Engineer: A glutamate on one of the target's helices lies among the residues our nanobody touches. The target is an IS110 family transposase from an unclassified Mesorhizobium, possibly just one domain of it.

Target sequence: MAFLHQQPQLCLGLDIAKDTITASDGTTTRVIDNRRRAIRAFLKSYKHIDLVVCEPTGGHEGLLLEECLCADIACHRADTLKVKSFIRSYGTHGKSDAIDAAMLWTYGRERWDKLALWQAPDPDETRLRALVRRRQELIAMKVAEKNRARAPGGGSRLPSRL

Starting nanobody: EVQLQASGGGLVQAGGSLRLSCAASRSSSDIIYTGWYRQAPGKQRELVASILIDGNTYYPDSVKGRFAISRDNAENTVYLQMNSLKPEDTAVYYCNTILSDGKFFWGQGTQVTVSS

Analyst: That is the target's Glu110, numbering sequentially along each chain rather than by an antibody scheme. Nothing here is assayed; structures and binding effects are all model predictions.

Engineer: With p.Gly102Pro, would the binder hold the target more firmly?

Analyst: No, far less firmly, by prediction. Gly102 in CDR3 only grazes the target's Thr29, Ala98 and Ile99. Proline rests against the latter two, while the binder's Ile32 loses contact with Ile99. Proline restricts the backbone, so the loop may need glycine's flexibility or small size.

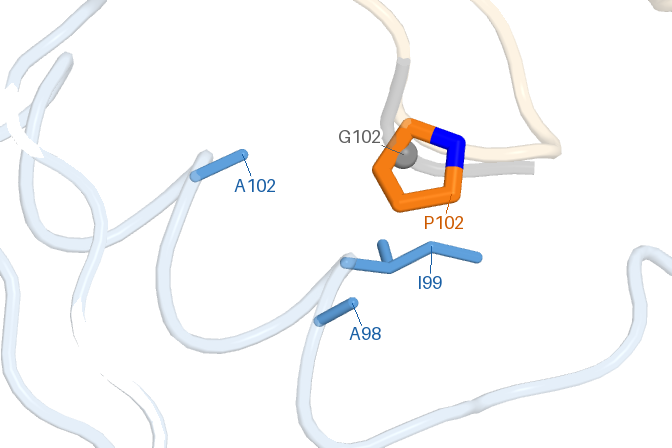
Close-up of p.Gly102Pro near target Ala98, Ile99 and Ala102, with the old side chain gray, the new one orange and target residues blue. Dashes in these pictures mark polar contacts in a single prediction; the text goes by what most predictions agree on, which may be fewer bonds.

Engineer: Is the p.Tyr58His variant a stronger or weaker candidate?

Analyst: Neither; it is predicted to be about equivalent, so we keep the baseline, our best design so far. Tyr58 in CDR2 lies against the target's Glu110. Histidine preserves that contact and adds a hydrogen bond to the glutamate's backbone, which may merely repay the cost of taking polar groups out of water.

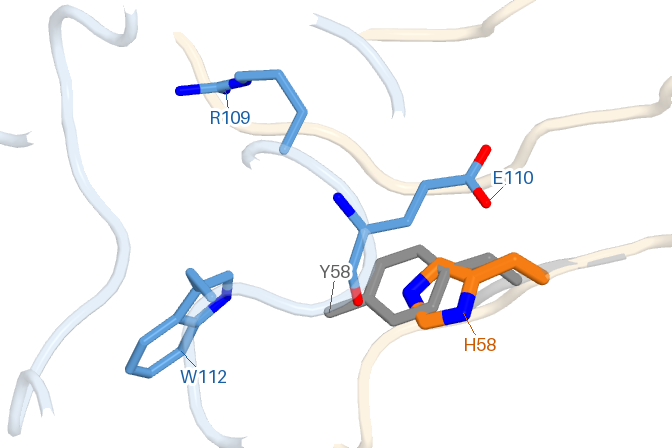
Close-up of p.Tyr58His with target Arg109, Glu110 and Trp112.

Engineer: A colleague thinks p.Gly102Glu binds more poorly than the baseline. Is that so?

Analyst: Yes, much more poorly in the model. Where glycine skims the target's Ala98 and Ile99, glutamate yields no reliable binding arrangement. A charge would be unwelcome beside those nonpolar residues, but since proline also suffers, losing glycine itself may be the problem.

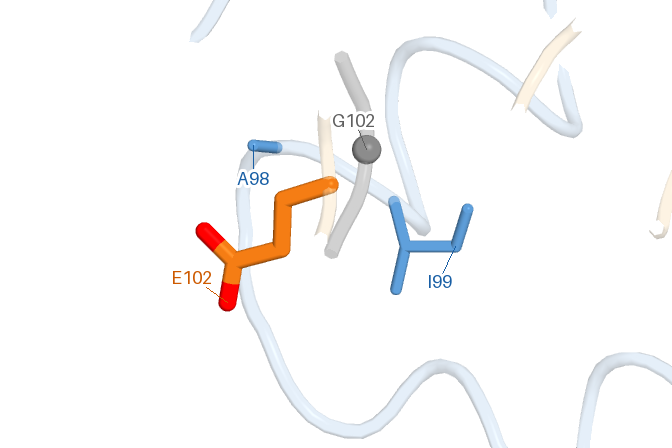
Close-up of p.Gly102Glu, laid onto the earlier design's pose, with target Ala98 and Ile99.

Engineer: Is p.Ser50Leu going to bind worse?

Analyst: Yes, it is expected to be far worse. Ser50 in CDR2 hydrogen-bonds to the target's Glu110, and with leucine the binder cannot be placed with confidence. Leucine has no hydroxyl and is bulkier, so either the missing bond or crowding could be responsible.

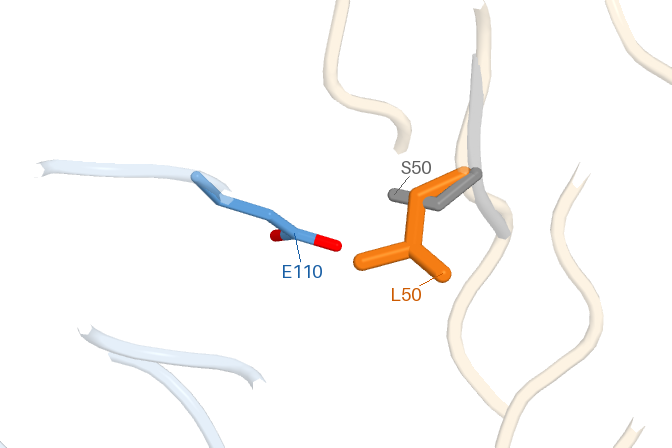
Close-up of p.Ser50Leu, laid onto the earlier design's pose, with target Glu110.

Engineer: Weaker or stronger with p.Ile98Tyr?

Analyst: Much weaker, as modelled. The binder's Ile98, in CDR3, nestles against Ala102 and Trp105 on a target helix. The tyrosine variant has no trustworthy docking. I infer that the space fits a branched aliphatic group better than a long ring with a polar tip.

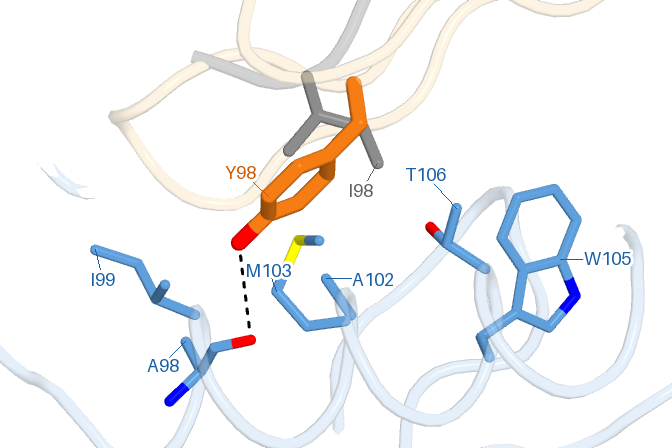
Close-up of p.Ile98Tyr with target Ala98, Ile99, Ala102, Met103, Trp105 and Thr106.

Engineer: Suppose I say p.Tyr33Asn impairs recognition of the target. True?

Analyst: True, and severely, according to the prediction. Tyr33 in CDR1 leans on the target's Thr106, on that same helix. With asparagine, the model settles on no dependable complex. A short polar amide probably cannot cover the surface that the ring covers.

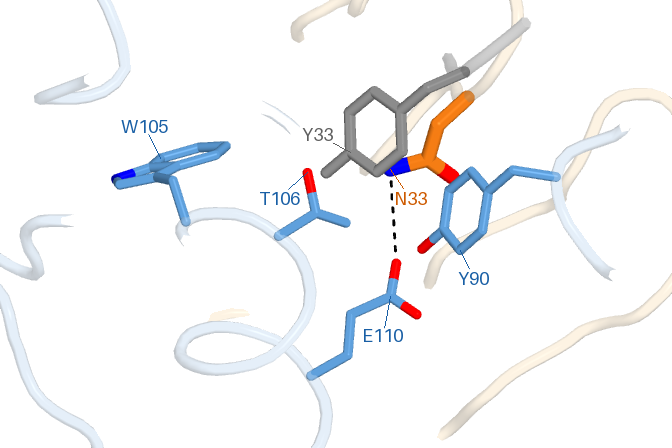
Close-up of p.Tyr33Asn with target Tyr90, Trp105, Thr106 and Glu110.

Engineer: Would p.Tyr33Arg give a firmer hold?

Analyst: No, the predicted hold is far looser. Tyrosine's contact with the target's Thr106 again gives way to an uncertain placement. Arginine has length, and a charge that might suit the target's nearby Glu110, but apparently neither substitutes for an aromatic ring.

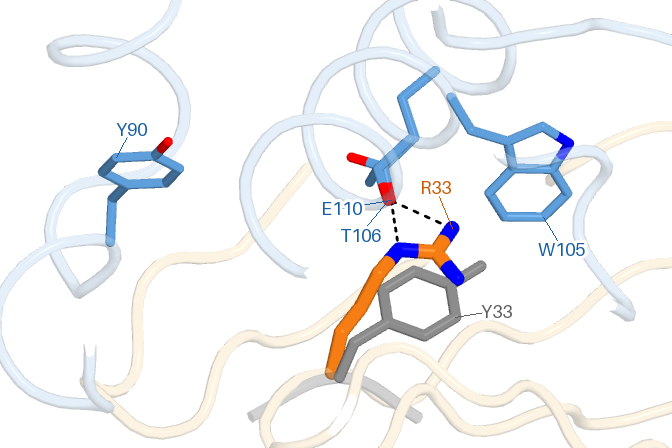
Close-up of p.Tyr33Arg with target Tyr90, Trp105, Thr106 and Glu110.

Engineer: Does p.Leu99Asn make a stronger or weaker candidate?

Analyst: Neither; computed binding is about the same, and the baseline stays. The binder's Leu99, in CDR3, hardly reaches the target's Ile99, and asparagine is just as peripheral. Binder Ile32 loses target Ile99, and binder Ile98 loses target Trp105, without evident cost. This position seems not to need a hydrophobic side chain.

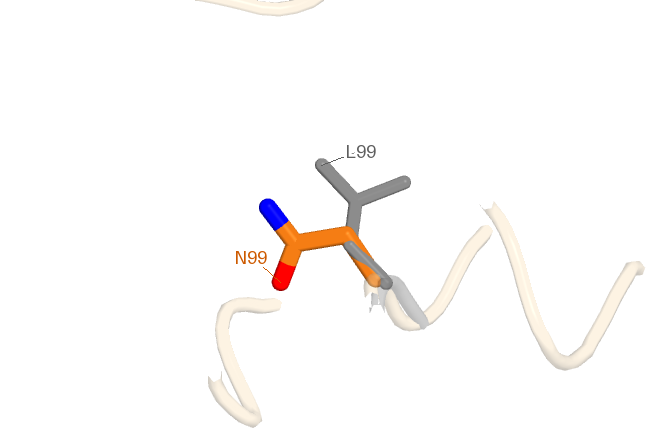
Close-up of p.Leu99Asn, with no target residue near enough to be drawn.

Engineer: My colleague expects p.Tyr58Phe to bind more poorly. Do you agree?

Analyst: No, it is predicted to bind more strongly, and becomes the baseline. Phenylalanine lies against the target's Glu110 as tyrosine does, although the binder's Asp54 loses contact with the target's Ser89. Considering histidine too, I infer that a ring is enough here, and one without polar groups may be cheaper to bury.

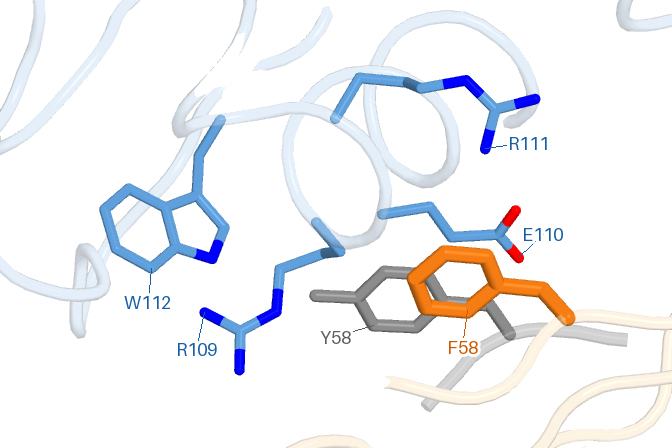
Close-up of p.Tyr58Phe with target Arg109, Glu110, Arg111 and Trp112.

Engineer: Will p.Leu99Phe bind worse?

Analyst: Yes, worse by prediction, so it is dropped. Like leucine, phenylalanine only brushes the target's Ile99, and the binder's Phe104 even gains contact with the target's Ser24. The contacts don't explain the decline. Since asparagine is tolerated, the larger ring might disturb the loop.

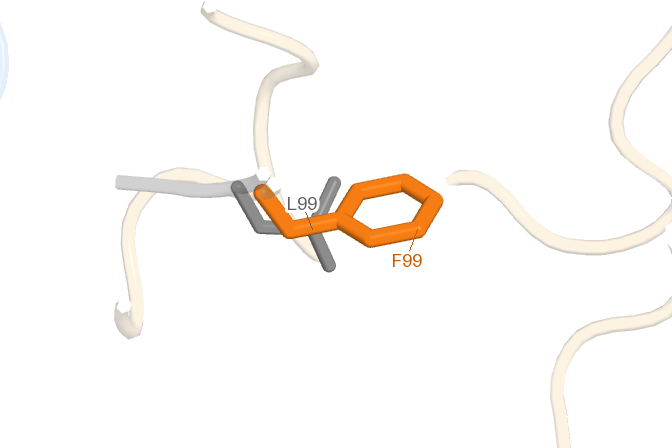
Close-up of p.Leu99Phe, with no target residue near enough to be drawn.

Engineer: And p.Ile32Val, weaker or stronger?

Analyst: Stronger in the model, and it joins Phe58 in the baseline. With Phe58 present, Ile32 in CDR1 presses against the target's Tyr90, His93 and Met103. Valine, a carbon shorter, only lightly meets Tyr90, Ile99 and Met103. Lighter contact doesn't itself explain a gain, though the smaller residue may let its neighbours settle more comfortably.

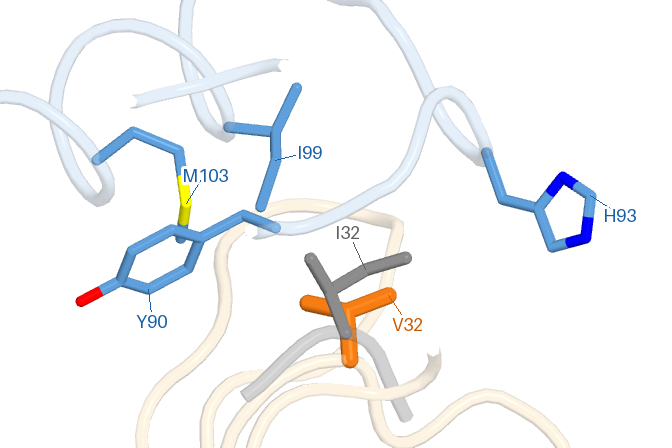
Close-up of p.Ile32Val with target Tyr90, His93, Ile99 and Met103.

Engineer: The claim is that p.Ile98Phe impairs recognition. True?

Analyst: True; predicted recognition falls sharply. In the current baseline, the binder's Ile98 sits against the target's Ala102 and Met103, whereas phenylalanine leaves the docking unresolved. Tyrosine behaves similarly, so ring size or shape is a likelier cause than tyrosine's hydroxyl.

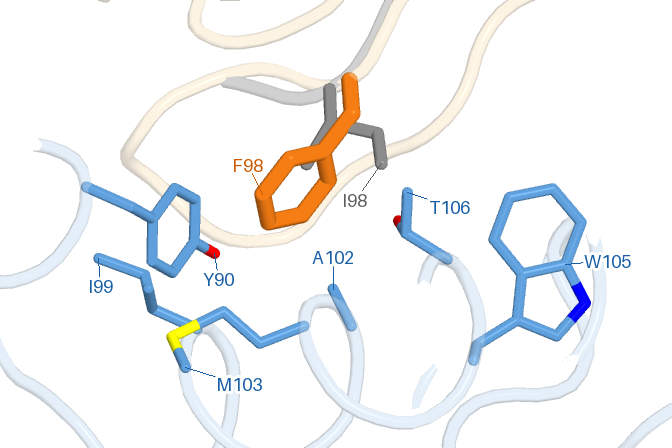
Close-up of p.Ile98Phe with target Tyr90, Ile99, Ala102, Met103, Trp105 and Thr106.

Engineer: If we take p.Tyr33Ile, does the binder grip more firmly?

Analyst: No, the modelled grip is much weaker. Tyr33 now spans the target's Tyr90 and Thr106, and isoleucine retains only Thr106. Binder Leu52 also loses target Ser89, and binder Ile98 loses target Ala102. New contacts from binder Glu46 to target Gln7 and binder Phe58 to target Arg111 don't compensate. Taken with asparagine and arginine, this suggests that the broad ring matters beyond hydrophobicity alone.

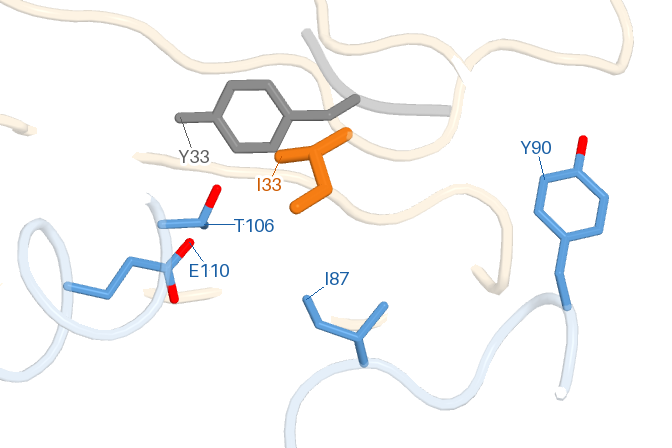
Close-up of p.Tyr33Ile with target Ile87, Tyr90, Thr106 and Glu110.

Engineer: Would p.Phe104Leu be a stronger or weaker candidate?

Analyst: Far weaker, the prediction says. Phe104 in CDR3 bridges the target's loop residues Gly26 and Thr27 and its helical Ala102 and Trp105. Leucine keeps only Gly26 and Trp105, and the binder's Ile98 loses the target's Met103. Leucine is probably too small to fill the gap between loop and helix.

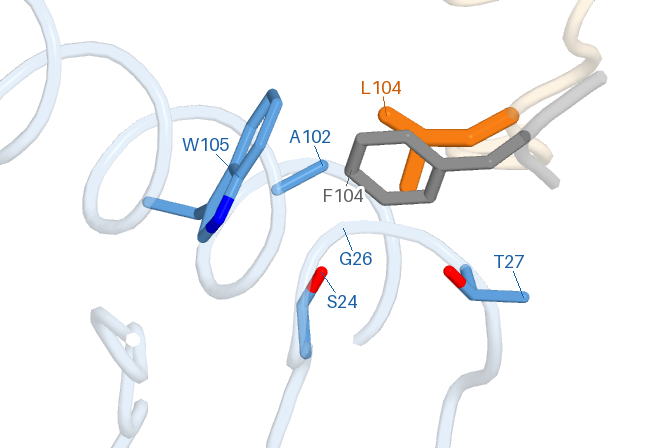
Close-up of p.Phe104Leu with target Ser24, Gly26, Thr27, Ala102 and Trp105.

Engineer: Is my colleague correct that p.Ser50Ala binds more poorly than the baseline?

Analyst: Yes, predicted binding is far poorer. Serine's hydrogen bond to the target's Glu110 disappears, leaving alanine in faint contact. Binder Glu46 gains target Gln7, while binder Ile98 loses target Ala102. Alanine is too small to crowd anything, so the missing hydroxyl is the simplest explanation for both this and leucine.

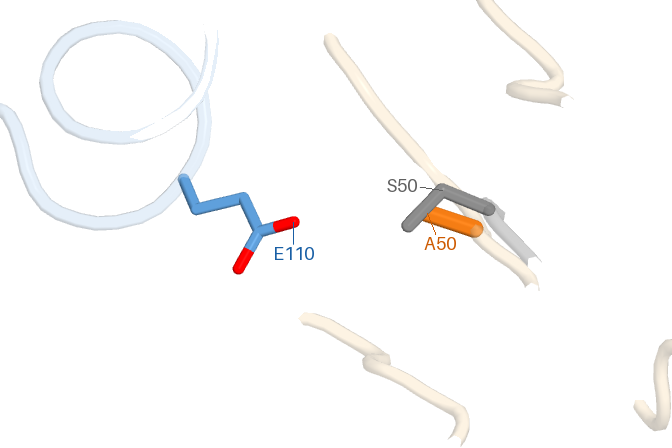
Close-up of p.Ser50Ala with target Glu110.

Engineer: Is p.Leu52Arg going to bind worse?

Analyst: No, it is expected to bind better, and is carried forward. Leu52 in CDR2 rests on the target's Ser89 and Tyr90. Arginine keeps both contacts and adds a hydrogen bond to Ser89. Its aliphatic stem plausibly does leucine's job while its polar tip finds a partner.

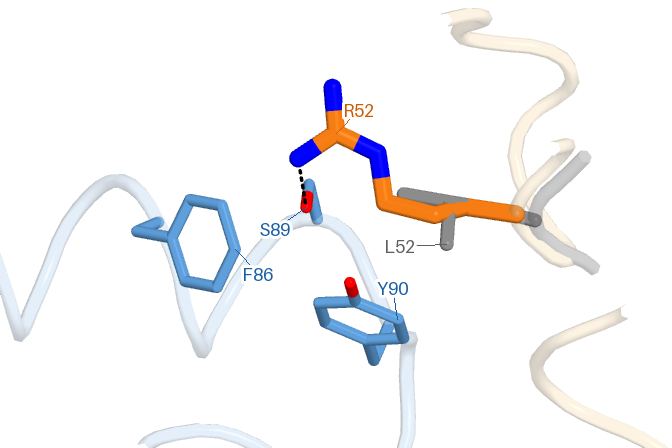
Close-up of p.Leu52Arg with target Phe86, Ser89 and Tyr90.

Engineer: Which design comes out best overall?

Analyst: The one combining p.Ile32Val, p.Leu52Arg and p.Tyr58Phe. Its predicted binding is far better than the starting nanobody's, and its interface is modelled with confidence.

Final nanobody: EVQLQASGGGLVQAGGSLRLSCAASRSSSDIVYTGWYRQAPGKQRELVASIRIDGNTFYPDSVKGRFAISRDNAENTVYLQMNSLKPEDTAVYYCNTILSDGKFFWGQGTQVTVSS

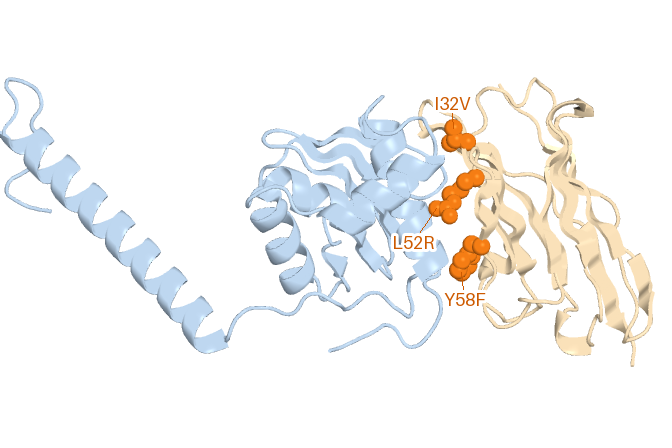
The whole final complex, with the target pale blue, the binder pale orange and side chains that differ from the start as orange spheres.

Engineer: So what does this target want from a binder?

Analyst: The predictions favor close, well-sized coverage of the helix running from the target's Ala102 to Glu110. On the binder, that means a tyrosine ring at 33 across target Tyr90 and Thr106, a branched isoleucine at 98 against target Ala102, Met103 and Trp105, and phenylalanine at 104 between that helix and the target's Gly26 loop. The target's Glu110 prefers a small hydrogen-bond donor at binder position 50 and a nonpolar ring at 58.

Around the target's Ser89 and Tyr90, they favor compact valine at binder position 32 and, at 52, arginine's combination of packing and hydrogen bonding. Framework residues add support, including the binder's Arg45 and Trp106 through hydrogen bonds, though no variant probes them.

They disfavor replacing the binder's Gly102 with proline or glutamate, putting aromatic rings at 98 or 99, and giving up the rings at 33 and 104 or the hydroxyl at 50.